Target, the YcxB-like C-terminal domain-containing protein from a Clostridiales bacterium: MFTQQNSVTETKCAGLVRLFEDAERFYLFISPQTAHILPKRDFKAGSIDDFQTFVANVTGMRFEKS

Starting nanobody (VHH), numbered sequentially along the chain: QVKLEESGGGSVQTGGSLRLTCAASGRGSSDYSVGWFRQAPGKEREFVSGIIKILGLSGYADSVKGRFTISRDNAKNTVDLQMNSLKPEDTAIYYCAAVRLSPDESTLKGLFYWGQGTQVTVSS

Computed backbone of the complex, before any changes:
């Protein structure tokens, strides 16, 4: 039996630990202590969805809410 | 401030190939990650492929996996989308988009900046 070779399994989490969002910001953690922080207020109307789609499809990850 | 210019679009027959290029220029353009989206007539814009520079990751929509390859040339500051085995359903306007993912700075207006688009037409 060969191992499942779906690209998502091979590339997820490479250099990215967690994706987080709250009411005001996105957090892209590249280590437990370091994140890229993007304020939602800086997005043009409608572009939040495009950004989330871009990140999710490239990383195979989803933004966690809290 | 960052300018994106798509090129390489055109018409090909089913099974053909095209190579799209997104050239980024302007202040800070070397820090941008780039995605390709497409929009066919009467349909919503959809993700095609993208590369996130700081993570060294690239990704593809399921409909193009195995046929399209995205690559970045840091010296030219371009991102290419090599499109092989093209099908009529790949017919669309293709847009590149830039996003800045840097801890130093995130204040560019319109965080997800779009190019003007390039037409790809695949005939049967």
């Amino acid at each position: 039996m060969f191992t499942q070779q779906n690209s998502v399994t091979e590339t997820k989490c490479a250099g990215l630990v967690r994706l987080f969002e709250d009411a005001e910001r996105f957090y892209l953690f590249i280590s437990p202590q370091t994140a890229h922080i993007l304020p939602k207020r800086d997005f043009k109307a409608g572009s939040i969805d495009d950004f989330q789609t871009f990140v999710a499809n490239v990383t195979g990850m989803r933004f966690e809410k809290s | 401030q960052v300018k994106l210019e798509e090129s390489g679009g055109g018409s090909v027959q089913t099974g053909g190939s095209l190579r799209l290029t997104c050239a980024a220029s302007g202040r800070g353009s070397s820090d941008y990650s780039v995605g390709w989206f497409r929009q066919a007539p009467g349909k919503e814009r959809e993700f095609v492929s993208g590369i996130i520079k700081i993570l060294g990751l690239s990704g593809y929509a399921d409909s193009v996996k195995g046929r399209f390859t995205i690559s970045r040339d840091n010296a030219k500051n371009t991102v290419d989308l090599q499109m092989n085995s093209l099908k009529p359903e790949d017919t669309a306007i293709y847009y590149c988009a830039a996003v800045r993912l840097s801890p130093d700075e995130s204040t560019l207006k319109g965080l997800f900046y779009w190019g003007q688009g390039t037409q790809v037409t695949v005939s049967s």

All structures and binding effects described here are predicted by computation, and none has been measured in a laboratory.

## Variant 1

G59S — predicted effect: unfavorable for binding. The swap puts a small hydroxyl side chain on a flexible glycine position in the binder's CDR2. Neither the starting design nor the variant settles into a reliable position on the target, so there are no trustworthy contacts to explain the difference. The starting design stays.

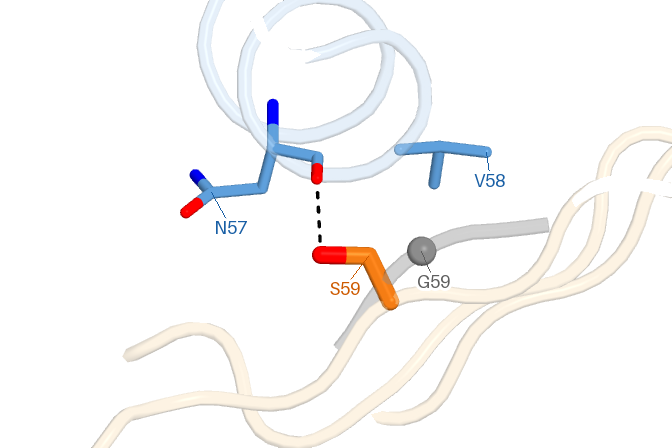
G59S near target N57 and V58, with the old side chain in gray, the new one in orange and the target's residues in blue. Here and below, any dashes link polar atoms that lie close in one sampled model; some don't hold up in repeat predictions, and the text doesn't count them.

## Variant 2

The G50S/L55I variant is likely to bind the target less avidly than the starting design. Both swaps are in CDR2, where one adds a hydroxyl side chain and the other moves a hydrophobic branch closer to the backbone. The placement on the target remains uncertain, so contacts cannot account for the decline. Neither swap is kept.

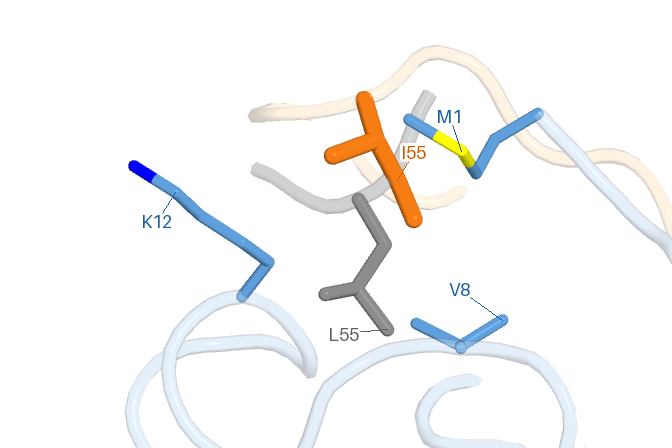
L55I with target M1, V8 and K12, the old binder laid onto the new pose.

## Variant 3

Next to the starting design, the S33N/V34I variant is predicted to bind far better. The nanobody now takes up a defined position, with both of these CDR1 residues at F54, an aromatic residue on a target helix. Binder N33 rests against F54, while I34 only grazes it.

Each new side chain is a little larger than the old one. The pair may fit the ring more closely or steady the loop beside it, but the gain cannot be assigned to either swap alone. Both are carried forward, and this becomes the best design so far.

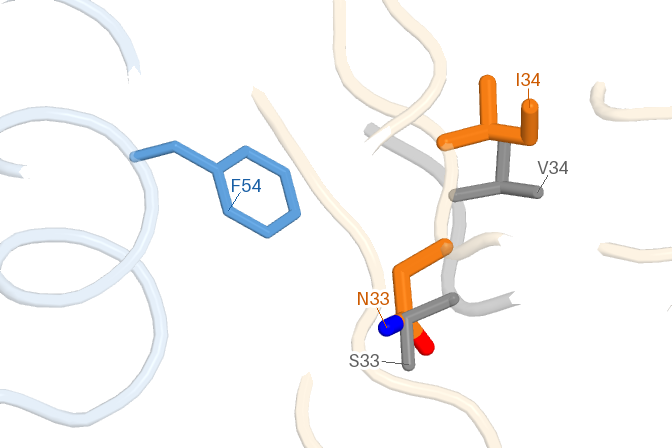
S33N and V34I beside target F54.

## Variant 4

What G35R/L111Q does to predicted binding, relative to the best design so far, is reduce it sharply. Before the swaps, binder G35 in CDR1 lightly touches target F54, and L111 in CDR3 lies against target L38, D42 and F43. Afterwards the model finds no dependable binding position.

Arginine brings bulk and charge to a spot beside an aromatic ring that held no side chain. Glutamine puts a polar amide where leucine met a largely hydrophobic patch. Either could be responsible, and both are dropped.

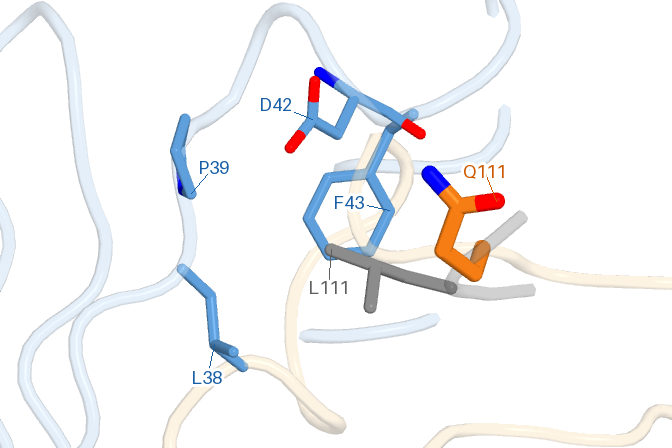
L111Q with target L38, P39, D42 and F43, the variant laid onto the earlier design's pose.

## Variant 5

G28S/G59S/Y113E — predicted effect: about neutral for binding. Binder position 28 in CDR1 makes no lasting contact with either residue. In CDR2, G59 only brushes target N57 and V58, whereas S59 hydrogen-bonds to the backbone of N57 and sits against V58. In CDR3, Y113 has no stable partner, whereas E113 lies along target K44 and forms a salt bridge with it.

Meanwhile, binder framework residue F47 loses its contact with target T53. The gains and this loss may offset each other, a reminder that new polar contacts need not add up to a better interface. The variant is not adopted.

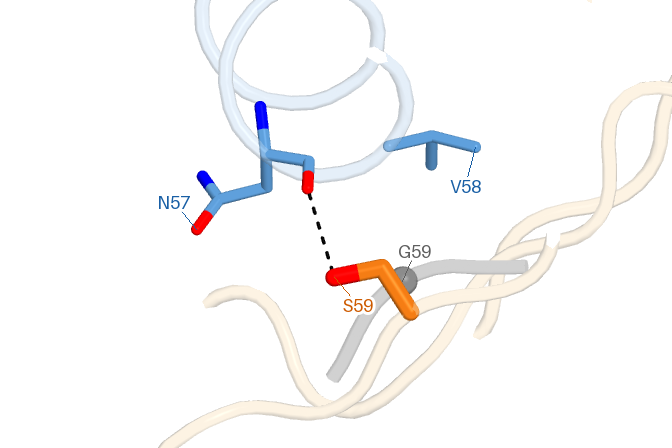
G59S with target N57 and V58.

## Variant 6

The V99K/F112S variant is likely to bind much less avidly than the best design so far. Both original CDR3 residues are well engaged: binder V99 meets target F51 and F54, and binder F112 spans target F43, S47, D50 and F51. The variant can no longer be placed with confidence.

Lysine brings a charge to a pair of aromatic rings, and serine is too small to cover the surface that phenylalanine did. The result suggests that this hydrophobic cluster anchors the complex, although it does not separate the two swaps. Both are discarded.

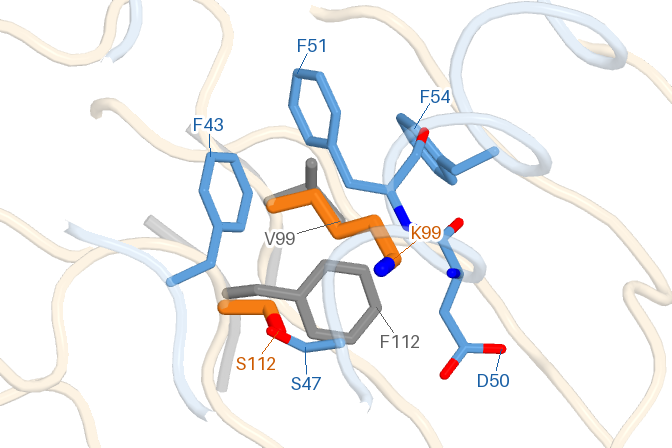
F112S and V99K with target F43, S47, D50, F51 and F54, the variant laid onto the earlier design's pose.

## Variant 7

Next to the best design so far, the I54K/L111I/F112S variant is predicted to bind worse. Binder I54 in CDR2 has no persistent contact, and K54 only skims the target from T11 to A14. The larger changes are in CDR3. Binder I111 meets target F51 instead of the L38, D42 and F43 patch that leucine covered, and S112 trades phenylalanine's broad contact for a backbone hydrogen bond to target K44.

The loop appears to shift into an arrangement that makes up poorly for the lost hydrophobic contact. F112S is shared with the previous variant, which points toward a need for the ring without proving it. None of the swaps is kept.

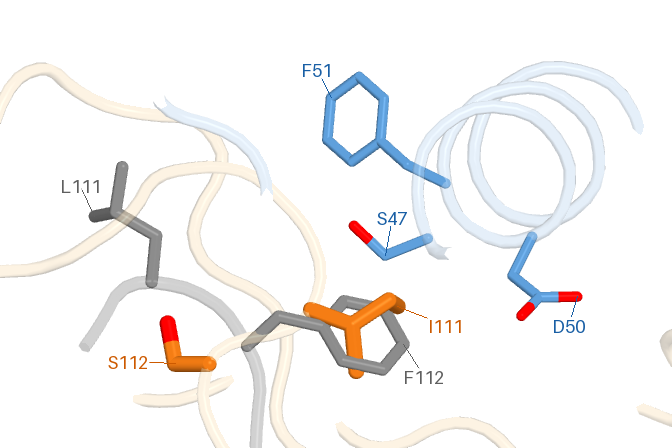
L111I and F112S with target S47, D50 and F51, the old binder laid onto the new pose.

## Variant 8

What Y113E does to predicted binding, relative to the best design so far, is improve it. The binder's tyrosine makes no lasting contact, while glutamate forms a salt bridge with K44 in a target loop. A flexible acidic side chain suits this lysine, and the bridge lies right beside the hydrophobic contacts of binder L111 and F112.

Here the swap stands alone, so it earns the credit. The same bridge formed in variant 5 with no net gain, which suggests that G28S, G59S or the pair canceled its benefit. Y113E joins the best design so far.

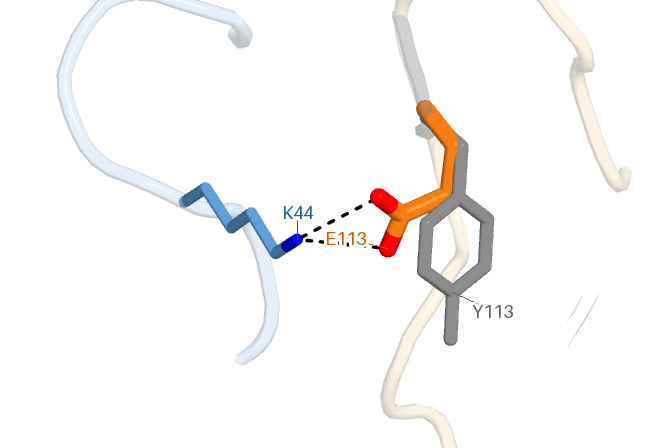
Y113E with target K44.

## Variant 9

P103G — predicted effect: roughly neutral for binding. Binder P103 in CDR3 rests on I37 and L38 in a target strand, while glycine keeps only a faint contact with L38. At the same time, binder L111 gains contact with L38 and may compensate. The proline ring seems dispensable, but removing it brings no advantage, so P103 stays.

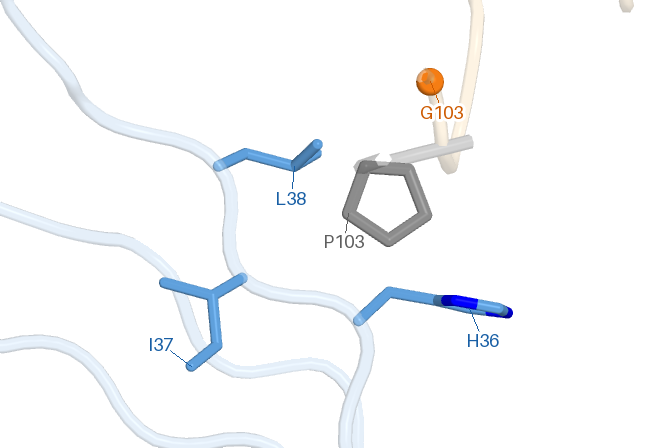
P103G with target H36, I37 and L38.

## Variant 10

The R100D variant is likely to bind far less avidly than the best design so far. Binder R100 in CDR3 has only glancing contact with target L38 and F51, and aspartate has no stable contact at all. Other parts of the binder shift too: L55 leaves target G15 and L16 for V17, and L111 loses target D42.

The arginine's own contacts are too slight to explain so large a drop. It may support the shape of CDR3, or reversing the charge may be costly near a surface that carries target D42 and D50. R100 is retained.

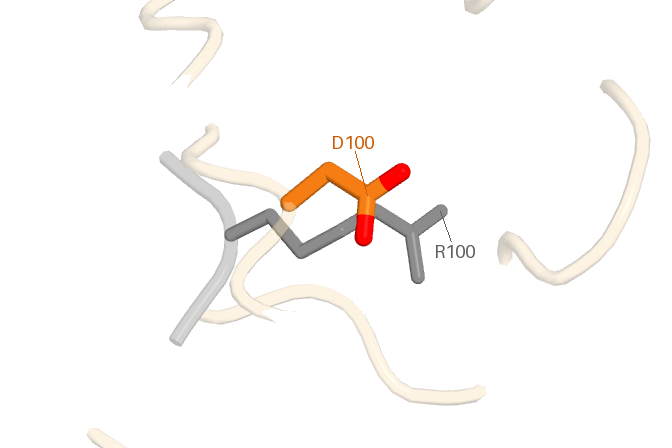
R100D, with no target residue close enough to be drawn.

## Variant 11

Next to the best design so far, the P103G/E105Y/E113Y variant is predicted to bind worse. All three swaps are in CDR3. Binder G103 only brushes target I37 and L38, where proline sat firmly. Y105 reaches target P39, where glutamate had no regular partner, and Y113 gives up the salt bridge to target K44.

P103G alone was about neutral and Y113E alone helped, so losing the bridge is the likeliest cause. Whatever the new tyrosine–proline contact contributes, it does not cover the loss. The variant is set aside.

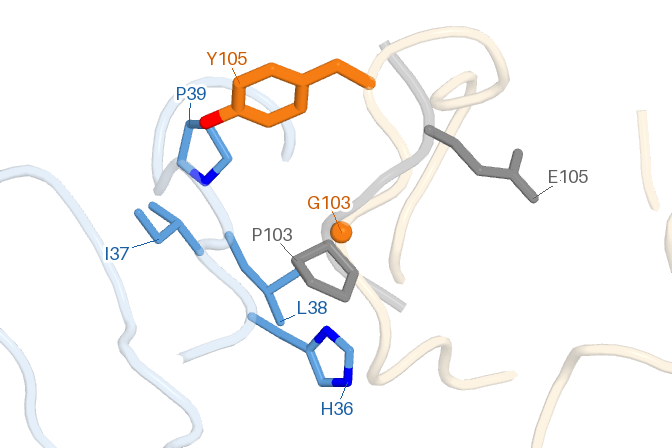
P103G and E105Y with target H36, I37, L38 and P39.

## Variant 12

What I51L/L101G/P103D does to predicted binding, relative to the best design so far, is reduce it greatly. Beforehand, binder I51 in CDR2 just touches target F54 and V58. In CDR3, L101 sits between target L28 and F51, and P103 lies on target I37 and L38. The variant has no reliable docking position.

Glycine removes a hydrophobic side chain that links a target strand to the helix, and aspartate places a charge beside nonpolar residues. Both look more disruptive than exchanging isoleucine for leucine, though their effects are not separated here. All three are dropped.

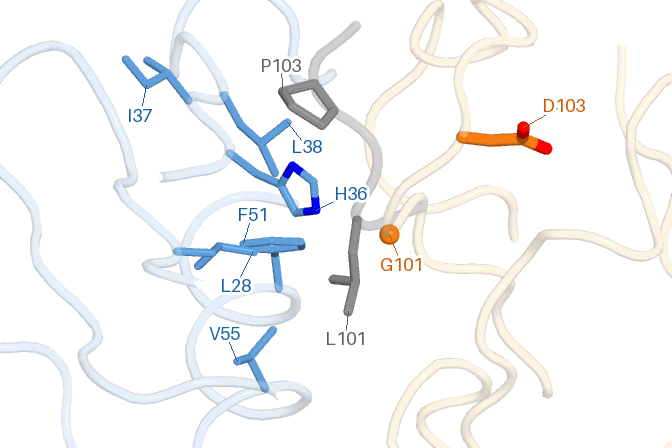
L101G and P103D with target L28, H36, I37, L38, F51 and V55, the variant laid onto the earlier design's pose.

## Variant 13

I34V/G50F/L111K — predicted effect: strongly unfavorable for binding. In the best design so far, binder I34 grazes target F54, G50 grazes F54 and V58, and L111 lies against target D42 and F43. With the swaps, the binding position becomes uncertain.

A phenyl ring may not fit where glycine already comes close to the helix. Lysine at 111 could in principle pair with target D42, but it sacrifices leucine's compact nonpolar surface against F43. I34V also undoes part of the earlier CDR1 change, so no single cause can be named. None is kept.

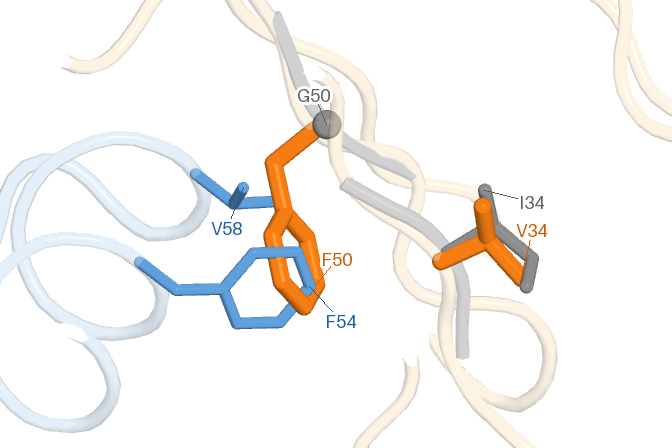
G50F and I34V with target F54 and V58, the variant laid onto the earlier design's pose.

## Variant 14

The S29A/N33S/E113Y variant is likely to bind much less avidly than the best design so far. Binder position 29 in CDR1 has no stable contact before or after, and S33 still rests on target F54 as asparagine did. Y113 merely brushes target K44, and the salt bridge is gone. Elsewhere, binder F37 gains contact with target F54, but binder L57 loses target T59 and binder F112 loses target F43.

The missing bridge probably explains part of the drop. The rest may come from the CDR1 swaps subtly reseating the nanobody, since simple contact with F54 does not distinguish serine from asparagine. The variant is not adopted.

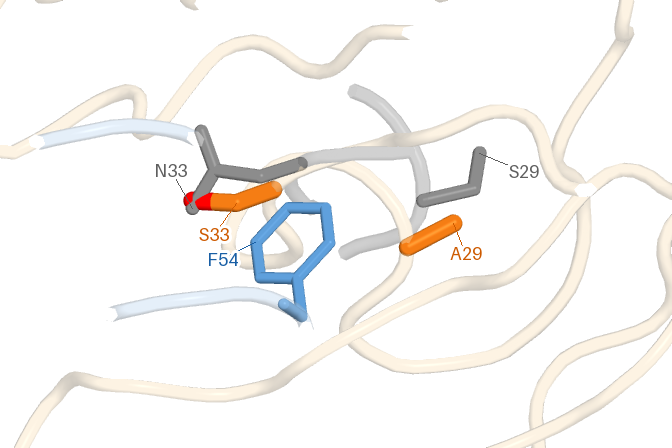
N33S and S29A with target F54.

## Variant 15

Next to the best design so far, the L57I variant is predicted to bind about equally well. Binder L57 in CDR2 lies against T59 at the end of the target helix, and isoleucine keeps that contact while adding target V58. The two side chains match in size and are both hydrophobic, and this site appears to accept either shape. L57 stays.

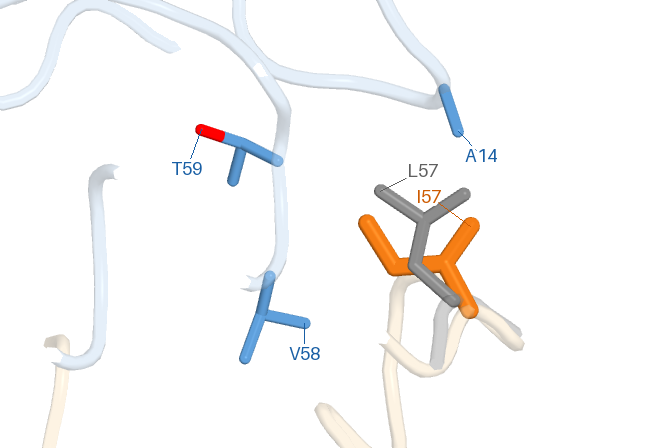
L57I with target A14, V58 and T59.

## Variant 16

What L55D/P103Y/K109S does to predicted binding, relative to the best design so far, is improve it. In CDR3, binder P103 lay on target I37 and L38, whereas Y103 covers L38 and P39 and hydrogen-bonds to target D42. Tyrosine suits such a mixed site, with a ring for the nonpolar residues and a hydroxyl for the carboxylate. Binder position 109 makes no lasting contact as lysine or serine.

In CDR2, binder D55 gives up leucine's contact with target G15 and L16 and only grazes A14. Its neighbors move in, with binder I52 gaining target A14 and binder L57 gaining A14 and V58. The tyrosine and the resettled CDR2 are both plausible sources of the gain, and neither is tested alone. All three swaps are carried forward.

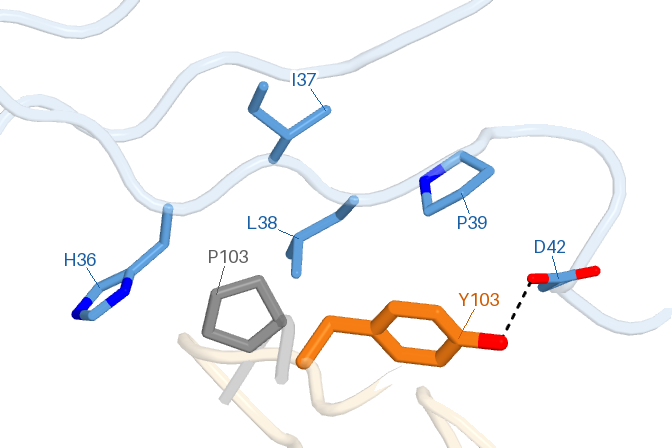
P103Y with target H36, I37, L38, P39 and D42.

## The best design

Variant 16 is the best overall, carrying S33N/V34I/L55D/P103Y/K109S/Y113E. It is predicted to bind far better than the starting design, with a modeled interface of moderate confidence.

Final sequence: QVKLEESGGGSVQTGGSLRLTCAASGRGSSDYNIGWFRQAPGKEREFVSGIIKIDGLSGYADSVKGRFTISRDNAKNTVDLQMNSLKPEDTAIYYCAAVRLSYDESTLSGLFEWGQGTQVTVSS

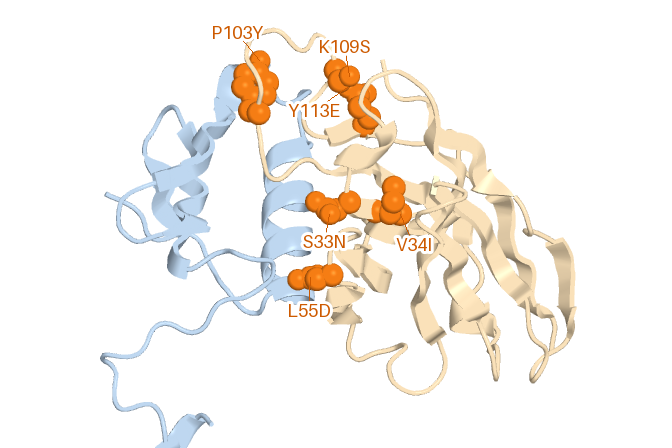
The whole final complex, with the target in pale blue, the binder in pale orange and the side chains that differ from the start as orange spheres.

## What this target wants from a binder

The predictions favor hydrophobic cover for the target's F43, F51 and F54 and the nearby L28 and L38. CDR3 supplies much of it, with aliphatic side chains at binder V99, L101 and L111 and an aromatic ring at F112. In CDR1, the favored pair is N33, which lies against target F54, together with I34. Binder F47 and I52 extend the cover along the helix to target V58, and position 57 accepts leucine or isoleucine near target T59.

Around this core, the models favor polar groups with matching partners. The clearest case is glutamate at binder 113 for target K44. Tyrosine at binder 103 fits target L38, P39 and D42, although its benefit is seen only in combination. Binder S102 meets target H36, and the framework surrounds target D50, with a salt bridge from R45 and contacts from F37 and W114.

The predictions argue against aspartate in place of binder R100, despite that arginine's slight direct contact, and against giving up the K44 salt bridge. With less certainty, because these swaps came in groups, they also disfavor charged or polar residues at binder 99 and 111, shrinking L101 or F112, aspartate at 103, and bulky replacements for G35 and G50 beside the target helix.